The target is a polymerase beta nucleotidyltransferase domain-containing protein: MTCDSRVQPLLRNIVEQAKGDATILAVMLFGSTARGEQHPDSDVDICLVLEPGTYAPEVLMDTRLGYLAAFPADIQIFQQLPIYIRQRVLKEGKVLWCRDEDALYDLAWRTVQAFDDFKPLYDRYLDEVARDRP

The starting binder is a nanobody, numbered sequentially rather than by an antibody scheme: QVQLQESGGGLVQAGGSLRLSCAASGRGFKIVVMGWFRQAPGKEREFVAAVLVSSGSTYNADSVKGRFTISRDNAKNTVSLQMNSLKPEDTAVYYCAALALSEETGSFDVYWGQGTQVTVSS

Predicted starting complex, target first:
């Protein structure tokens, strides 16, 4: 089993809702909570990974808003994130639950490919910003 | 930590064949995808082929489809890339890559081999 079933009550409730929503492939915890740095006042950061596919922007927003309304957590949709943030969610987060491991692993690998294609452009941008500073 | 050990690179005539191998080892990680990327001089690194370890499903870049075959050896946690009908444009450093899922943290990380040179002469 690649998903941890010992989630806290909030995390458990989010995962249970995701299990009932066929569009959700996986639930990931990220941010300070995922790194074990949670402060009592810290927000819980959740990334919902949707099944592979093409989505209208309003479908993604409706999904996100539905979870934001139901849970006291910061909710992000993986497919709404820029590629460099997707890569960080995968590298720094924790998979709490997934519907289909092979689908999640394929998506993670495709994110690696996309980030690898993107990284040279991003690195050039950072170099230009640094060069503009006095 | 995951360690990747590559072998099989070399010099070959156009139209020839080479077989690359990559063995993955490590504790506390589940290797979930293994694959190959390549980088020619002055170009960006590009995807070549990958296999999902559990299902055995494979993927190839369009540029190598029909010529390169990725496979895995279940007994040795090893993946191989059979490269047939090689062309001078296949000349590159080939890197093994593995996507690993941490059993402790539940996060993904990508590990890279040192690379092996493949040179296809005309």
């Amino acid at each position: 089993m690649t998903c941890d079933s010992r989630v806290q009550p909030l995390l458990r409730n989010i995962v249970e809702q995701a299990k009932g929503d066929a569009t959700i492939l996986a639930v990931m915890l990220f941010g300070s909570t995922a790194r074990g740095e949670q402060h009592p006042d810290s927000d819980v950061d959740i990334c919902l990974v949707l099944e592979p596919g093409t989505y209208a922007p309003e479908v993604l927003m409706d999904t996100r808003l539905g979870y934001l309304a139901a849970f006291p957590a910061d909710i992000q949709i993986f497919q709404q994130l820029p590629i460099y943030i997707r890569q960080r969610v995968l590298k720094e987060g924790k998979v709490l639950w997934c519907r289909d491991e092979d689908a999640l692993y394929d998506l993670a690998w495709r994110t690696v490919q996309a980030f690898d294609d993107f990284k040279p452009l991003y690195d050039r941008y950072l170099d230009e910003v640094a060069r503009d500073r006095p | 930590q995951v360690q990747l050990q590559e072998s099989g690179g070399g010099l070959v005539q156009a139209g020839g064949s080479l077989r690359l191998s990559c063995a993955a080892s490590g504790r506390g990680f589940k290797i979930v995808v293994m694959g190959w990327f390549r980088q020619a001089p002055g170009k960006e690194r590009e995807f070549v082929a990958a296999v999902l370890v559990s299902s055995g499903s494979t993927y190839n870049a369009d540029s190598v489809k029909g010529r390169f075959t990725i496979s895995r050896d279940n007994a040795k946690n090893t993946v191989s890339l059979q490269m047939n009908s090689l062309k001078p444009e296949d000349t590159a450093v080939y890197y093994c890559a593995a996507l690993a899922l941490s059993e402790e943290t539940g996060s993904f990380d990508v590990y890279w081999g040192q690379g092996t040179q493949v040179t296809v002469s005309s």

The site is mostly helical. Target W109 lies against binder V33, F37, F47, A50, A97 and L99, while target Y105 meets CDR1 and CDR3. Binder K30, S54, Y59 and R45 pair with the target's acidic E101, D102, D106 and D116, respectively. CDR3 also runs along target L90 to V95. All structures and changes in binding described here are computed, not measured.

The first variant, G to Y at position 35 and F to W at position 108, is predicted to leave the binder far less able to bind. At the start, binder G35 grazes target W109, and F108 in CDR3 nestles among target L90, V95, L104, Y105 and A108. The variant has no reliable pose. Crowding is plausible at either position, and the start remains the working design.

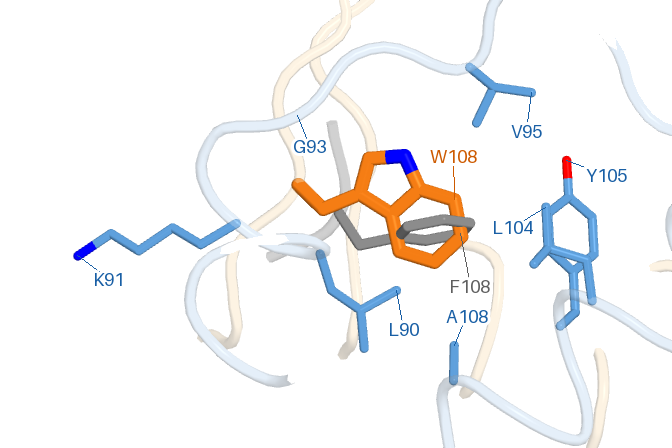
F to W at position 108 among target L90, V95, Y105 and A108, with the old side chain gray, the new one orange and target residues blue. Each close-up shows one of several predicted models, with close polar atoms joined by dashes; only those that persist from model to model count as bonds in the text.

With S to N at position 54, L to V at 99 and F to Y at 108, modelled binding deteriorates sharply. In the working design, S54 hydrogen-bonds to target D102 and L99 rests on target A108 and W109. No dependable pose emerges, so a shortened contact at 99 or a hydroxyl in greasy surroundings at 108 are only possible causes.

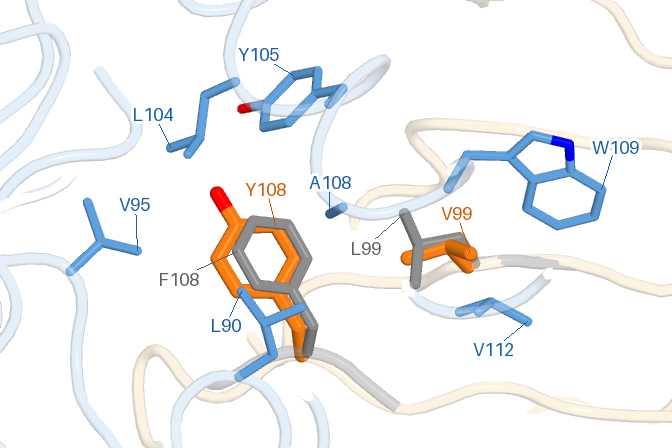
F to Y at 108 and L to V at 99, overlaid on the earlier pose beside target L90, Y105 and W109.

After G to Y at position 35, A to E at 98 and D to E at 109, predicted affinity is much lower. Binder G35 and A98 originally brush target W109, and binder D109 leans on target K91. The variant cannot be placed with confidence. Both losses involving tyrosine at 35 suggest limited room there, though neither isolates it.

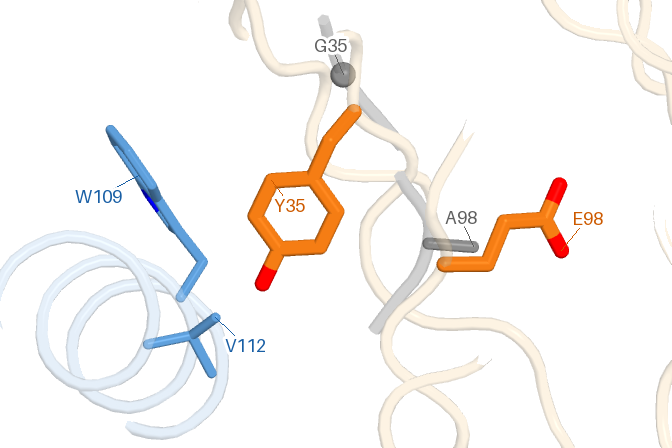
G to Y at 35 and A to E at 98, near target W109 and V112.

The variant with Y to F at position 59, A to P at 97 and S to T at 107 is expected to bind far less well. Phenylalanine lacks the hydroxyl that binder Y59 offers target D106, proline may distort the backbone near target W109, and threonine adds a branch beside target K91. Without a trustworthy pose, these explanations stay open.

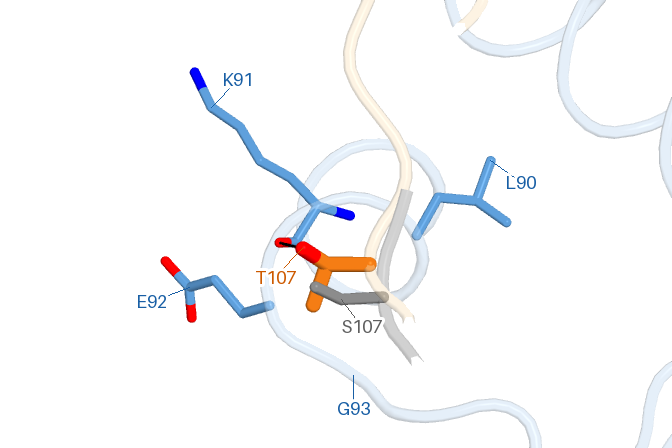
S to T at 107, beside target L90 to G93.

With L to Q at position 52, predicted binding improves greatly. The CDR2 leucine lies against target D102 and D106; glutamine stays against D102 and hydrogen-bonds to its backbone. An amide probably suits this acidic patch better than a hydrocarbon does. Elsewhere, binder E44 gains a salt bridge to target R124 and binder Y59 settles onto target W109, while binder F37 and A97 ease off target Q113 and W109, respectively. This becomes the working design.

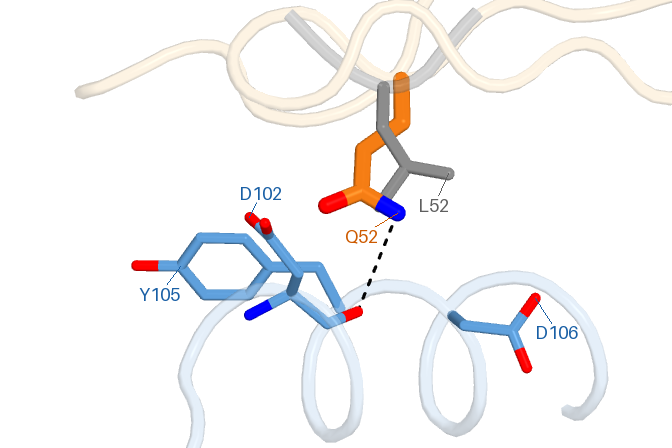
L to Q at 52, with target D102, Y105 and D106.

After V to Q at position 33, S to Q at 54 and S to L at 55, computed affinity is much lower. Binder Q33 still meets target W109, but position 54 loses its hydrogen bond to target D102, and the new leucine presses against that acid. Trading a polar partner for a greasy one may explain the loss. The swaps are dropped.

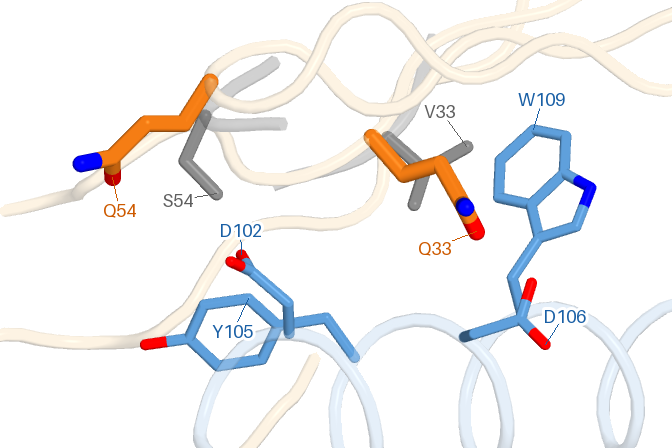
V to Q at 33 and S to Q at 54, with target D102 and W109.

The variant with L to M at position 101 and S to T at 107 is predicted to be less able to bind. Methionine keeps little of leucine's contact with target Y105. Threonine lies along target K91 to G93 without serine's hydrogen bond to the K91 backbone. Target V95 also loses its backbone bond to binder G106 and its contact with binder F108, suggesting that CDR3 sits less snugly.

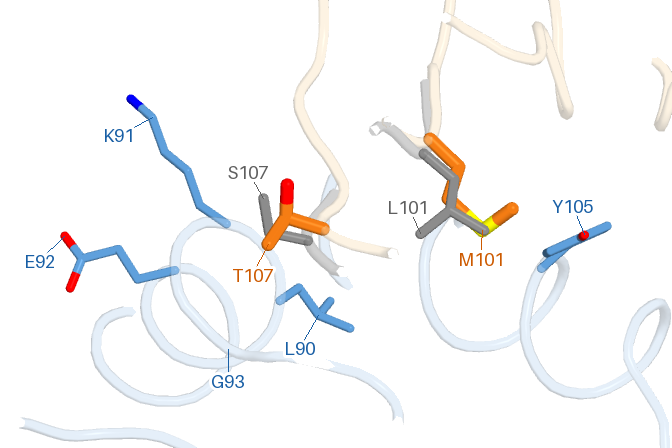
S to T at 107 and L to M at 101, with target K91 to G93 and Y105.

With L to I at position 101 and F to P at 108, modelled binding falls steeply, and no convincing pose remains. Proline removes both the aromatic ring and the backbone NH at 108, so it could undo the hydrophobic packing and the backbone bond to target L90. The effect of isoleucine near target Y105 cannot be separated out.

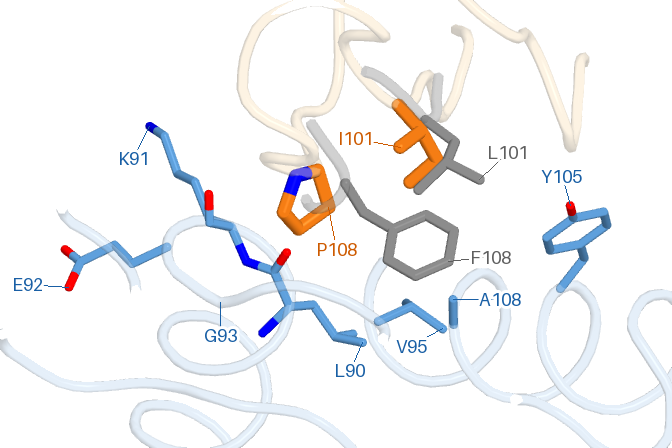
F to P at 108 and L to I at 101, overlaid on the earlier pose beside target L90, V95 and Y105.

After V to F at position 33 and L to M at 99, expected affinity is lower. Both residues keep target W109 and reach target Y105, and phenylalanine also meets target D106. Binder Y59, however, comes off target W109. The new contacts may not repay the disturbance to existing packing.

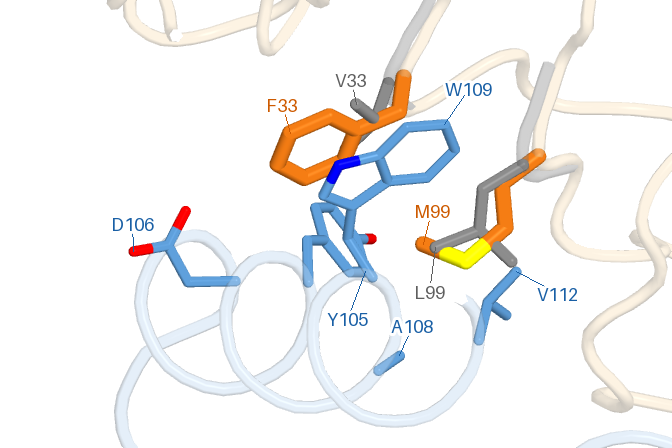
L to M at 99 and V to F at 33, around target Y105, D106 and W109.

The variant with V to I at position 33 and S to N at 107 is modelled as far less able to bind. Isoleucine keeps target W109 and adds Y105, while asparagine preserves the bond to the target K91 backbone and adds packing there. Binder F37 loses target D116, but the contacts do not explain so large a drop.

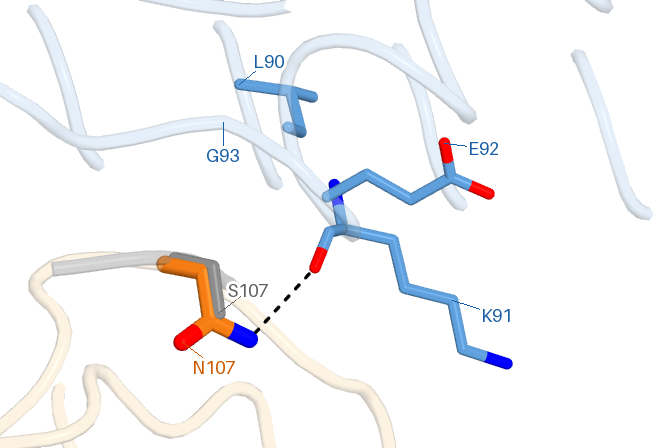
S to N at 107, beside target L90 to G93.

With V to I at position 33, A to R at 97 and L to F at 99, predicted binding deteriorates. Arginine gains a hydrogen bond to target Q113 and a salt bridge to target D116, phenylalanine adds target V112, and isoleucine stays on target W109. Yet binder F37 loses target W109 and D116, and binder E44 leaves target P120. The larger side chains may displace the framework.

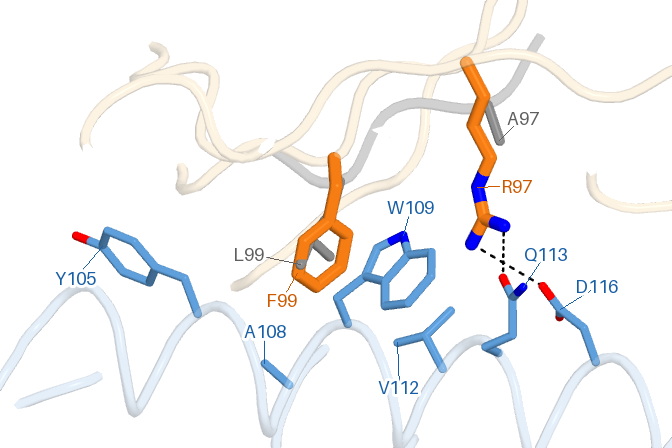
L to F at 99 and A to R at 97, with target W109, V112, Q113 and D116.

After Q to I at position 52 and S to R at 55, modelled affinity is much lower, with no reliable pose. Isoleucine cannot make glutamine's side-chain hydrogen bond to target D102, which fits the earlier disadvantage of leucine. The bulky arginine next to that acid may also contribute.

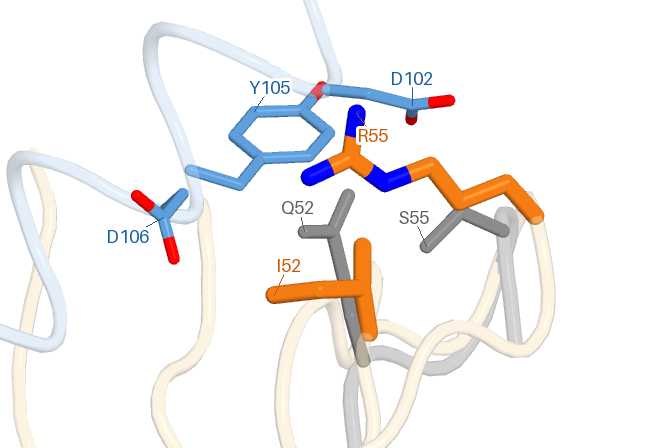
Q to I at 52 and S to R at 55, near target D102, Y105 and D106.

The variant with Q to Y at position 52 is predicted to bind far less well. Tyrosine hydrogen-bonds to target D106 and abandons D102. The framework contacts change too: binder F47 loses target W109, binder E44 loses target R124, and binder F37 trades target D116 for Q113. Hydrogen bonding alone seems insufficient at 52, where size and partner probably matter.

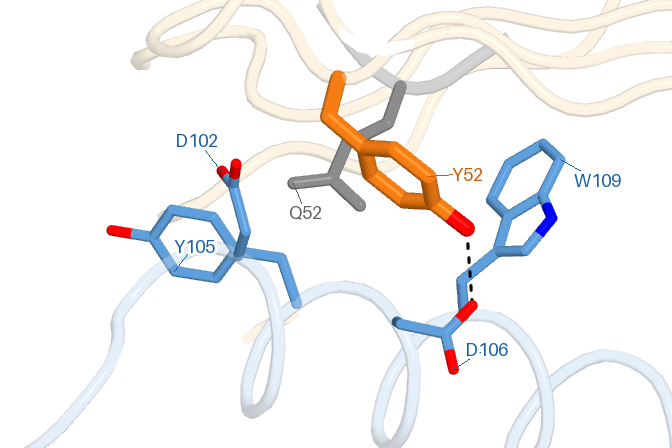
Q to Y at 52, with target D102, D106 and W109.

With V to F at position 32, V to M at 33 and A to Y at 50, computed binding worsens greatly. The working design sets these small residues against target Y105 and W109. Enlarging them together may overfill the space, though the pose is too uncertain to show it.

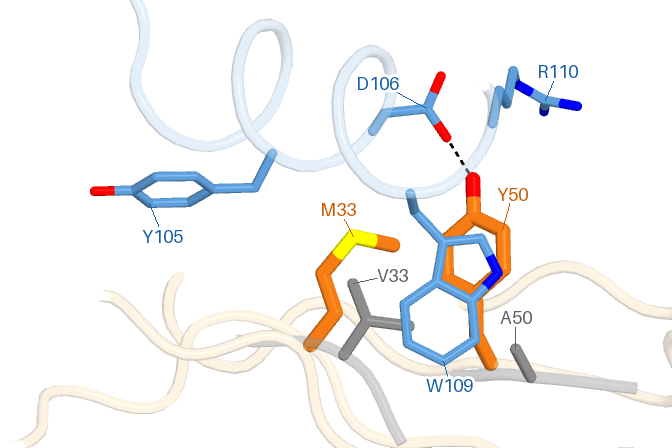
V to M at 33 and A to Y at 50, near target Y105, W109 and R110.

After V to Y at position 32, Q to W at 52 and V to L at 110, predicted affinity is much lower. The original residues touch target Y105, D102 and V112, respectively, and the variant finds no dependable pose. Tryptophan is a reasonable suspect, given the result for tyrosine at 52, but is not tested alone.

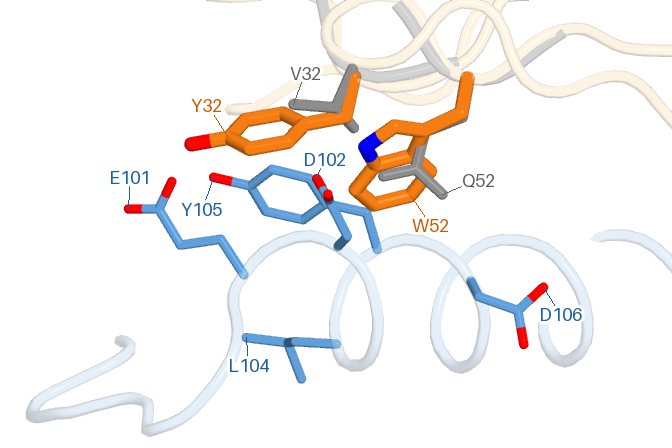
Q to W at 52 and V to Y at 32, overlaid on the earlier pose beside target D102 and Y105.

The variant with S to K at position 57, S to N at 107 and V to L at 110 is expected to be better able to bind. Binder S57 has no steady contact, whereas lysine reaches from CDR2 to form a salt bridge with target D106. Asparagine again bonds to and rests on target K91, and leucine keeps target V112. Binder K30 gains packing against target Y105, while binder F37 loses target D116. The salt bridge is an appealing explanation, especially as asparagine also appears in a losing variant, but no swap is isolated. All three enter the working design.

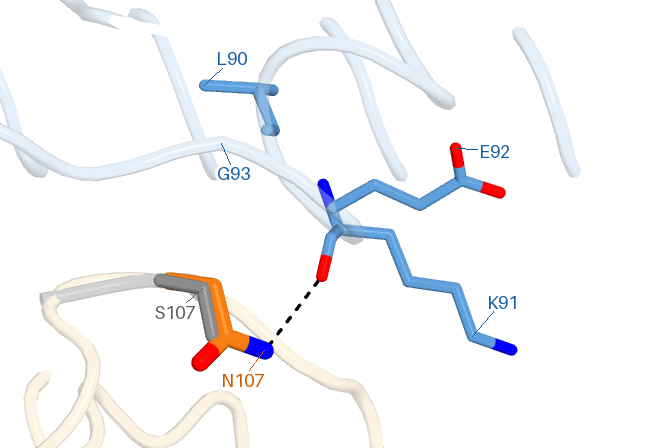
S to N at 107, with target L90, K91, E92 and G93.

With F to Y at position 29 and G to R at 106, modelled binding improves. Neither residue at 29 contacts the target steadily. Arginine retains glycine's backbone bond to target V95 and adds packing against K94 and V95 in that strand. This extra surface may account for the gain, although an indirect effect of tyrosine remains possible. Both swaps are carried forward.

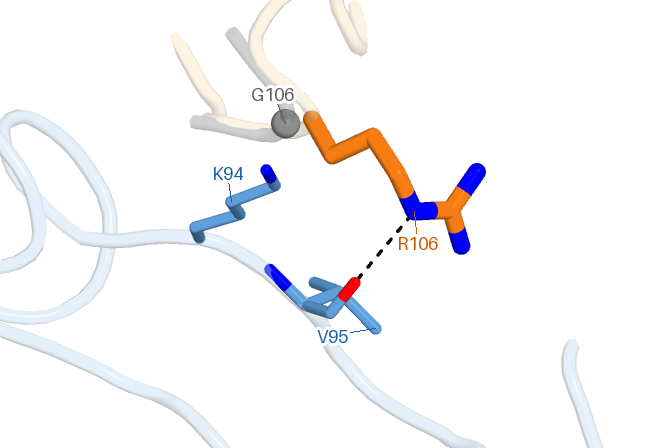
G to R at 106, with target K94 and V95.

After K to E at position 30, V to Y at 33 and Y to Q at 59, predicted affinity is about the same. Position 30 gives up its salt bridge to target E101 and hydrogen bond to target Y105, and position 59 loses its hold on target D106 and W109. The new tyrosine at 33 hydrogen-bonds to target D106 and lies against Y105 and W109, perhaps compensating. The working design is unchanged.

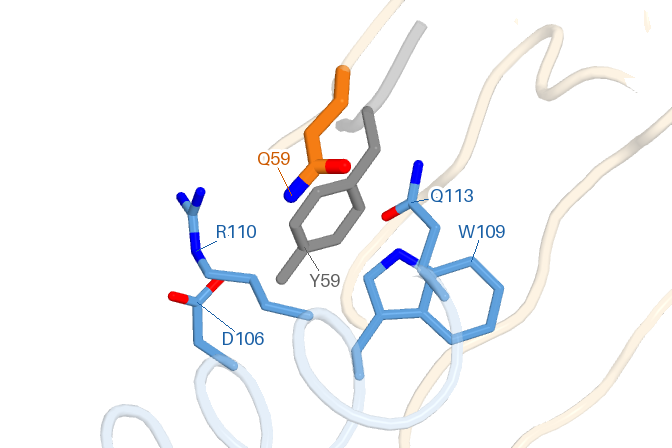
Y to Q at 59, near target D106, W109, R110 and Q113.

The best design overall carries Y29, Q52, K57, R106, N107 and L110, and is predicted to bind far better than the start, with a confidently modelled interface: QVQLQESGGGLVQAGGSLRLSCAASGRGYKIVVMGWFRQAPGKEREFVAAVQVSSGKTYNADSVKGRFTISRDNAKNTVSLQMNSLKPEDTAVYYCAALALSEETRNFDLYWGQGTQVTVSS

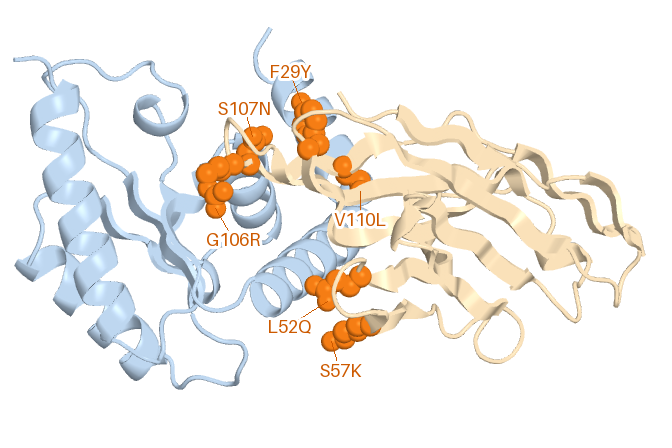
The final complex, with the target pale blue, the binder pale orange and side chains that differ from the start as orange spheres.

The predictions favor a binder that surrounds target Y105 and W109 with closely fitted hydrophobic groups: compact V32, V33 and A50, leucines at 99 and 101, and aromatic F37 and F47. Along the target's acidic residues they favor polar or positive partners, most clearly binder Q52 at target D102, accompanied by binder K30, R45, S54, K57 and Y59. In CDR3, they favor keeping F108 and the hydrogen bonds to the backbone of target L90, K91 and V95, with room for arginine at binder position 106.

They disfavor leucine or tyrosine at binder position 52. On the weaker evidence of combined swaps, they also disfavor replacing binder F108, threonine at 107, and most added bulk around target W109, where new contacts often come at the expense of existing ones.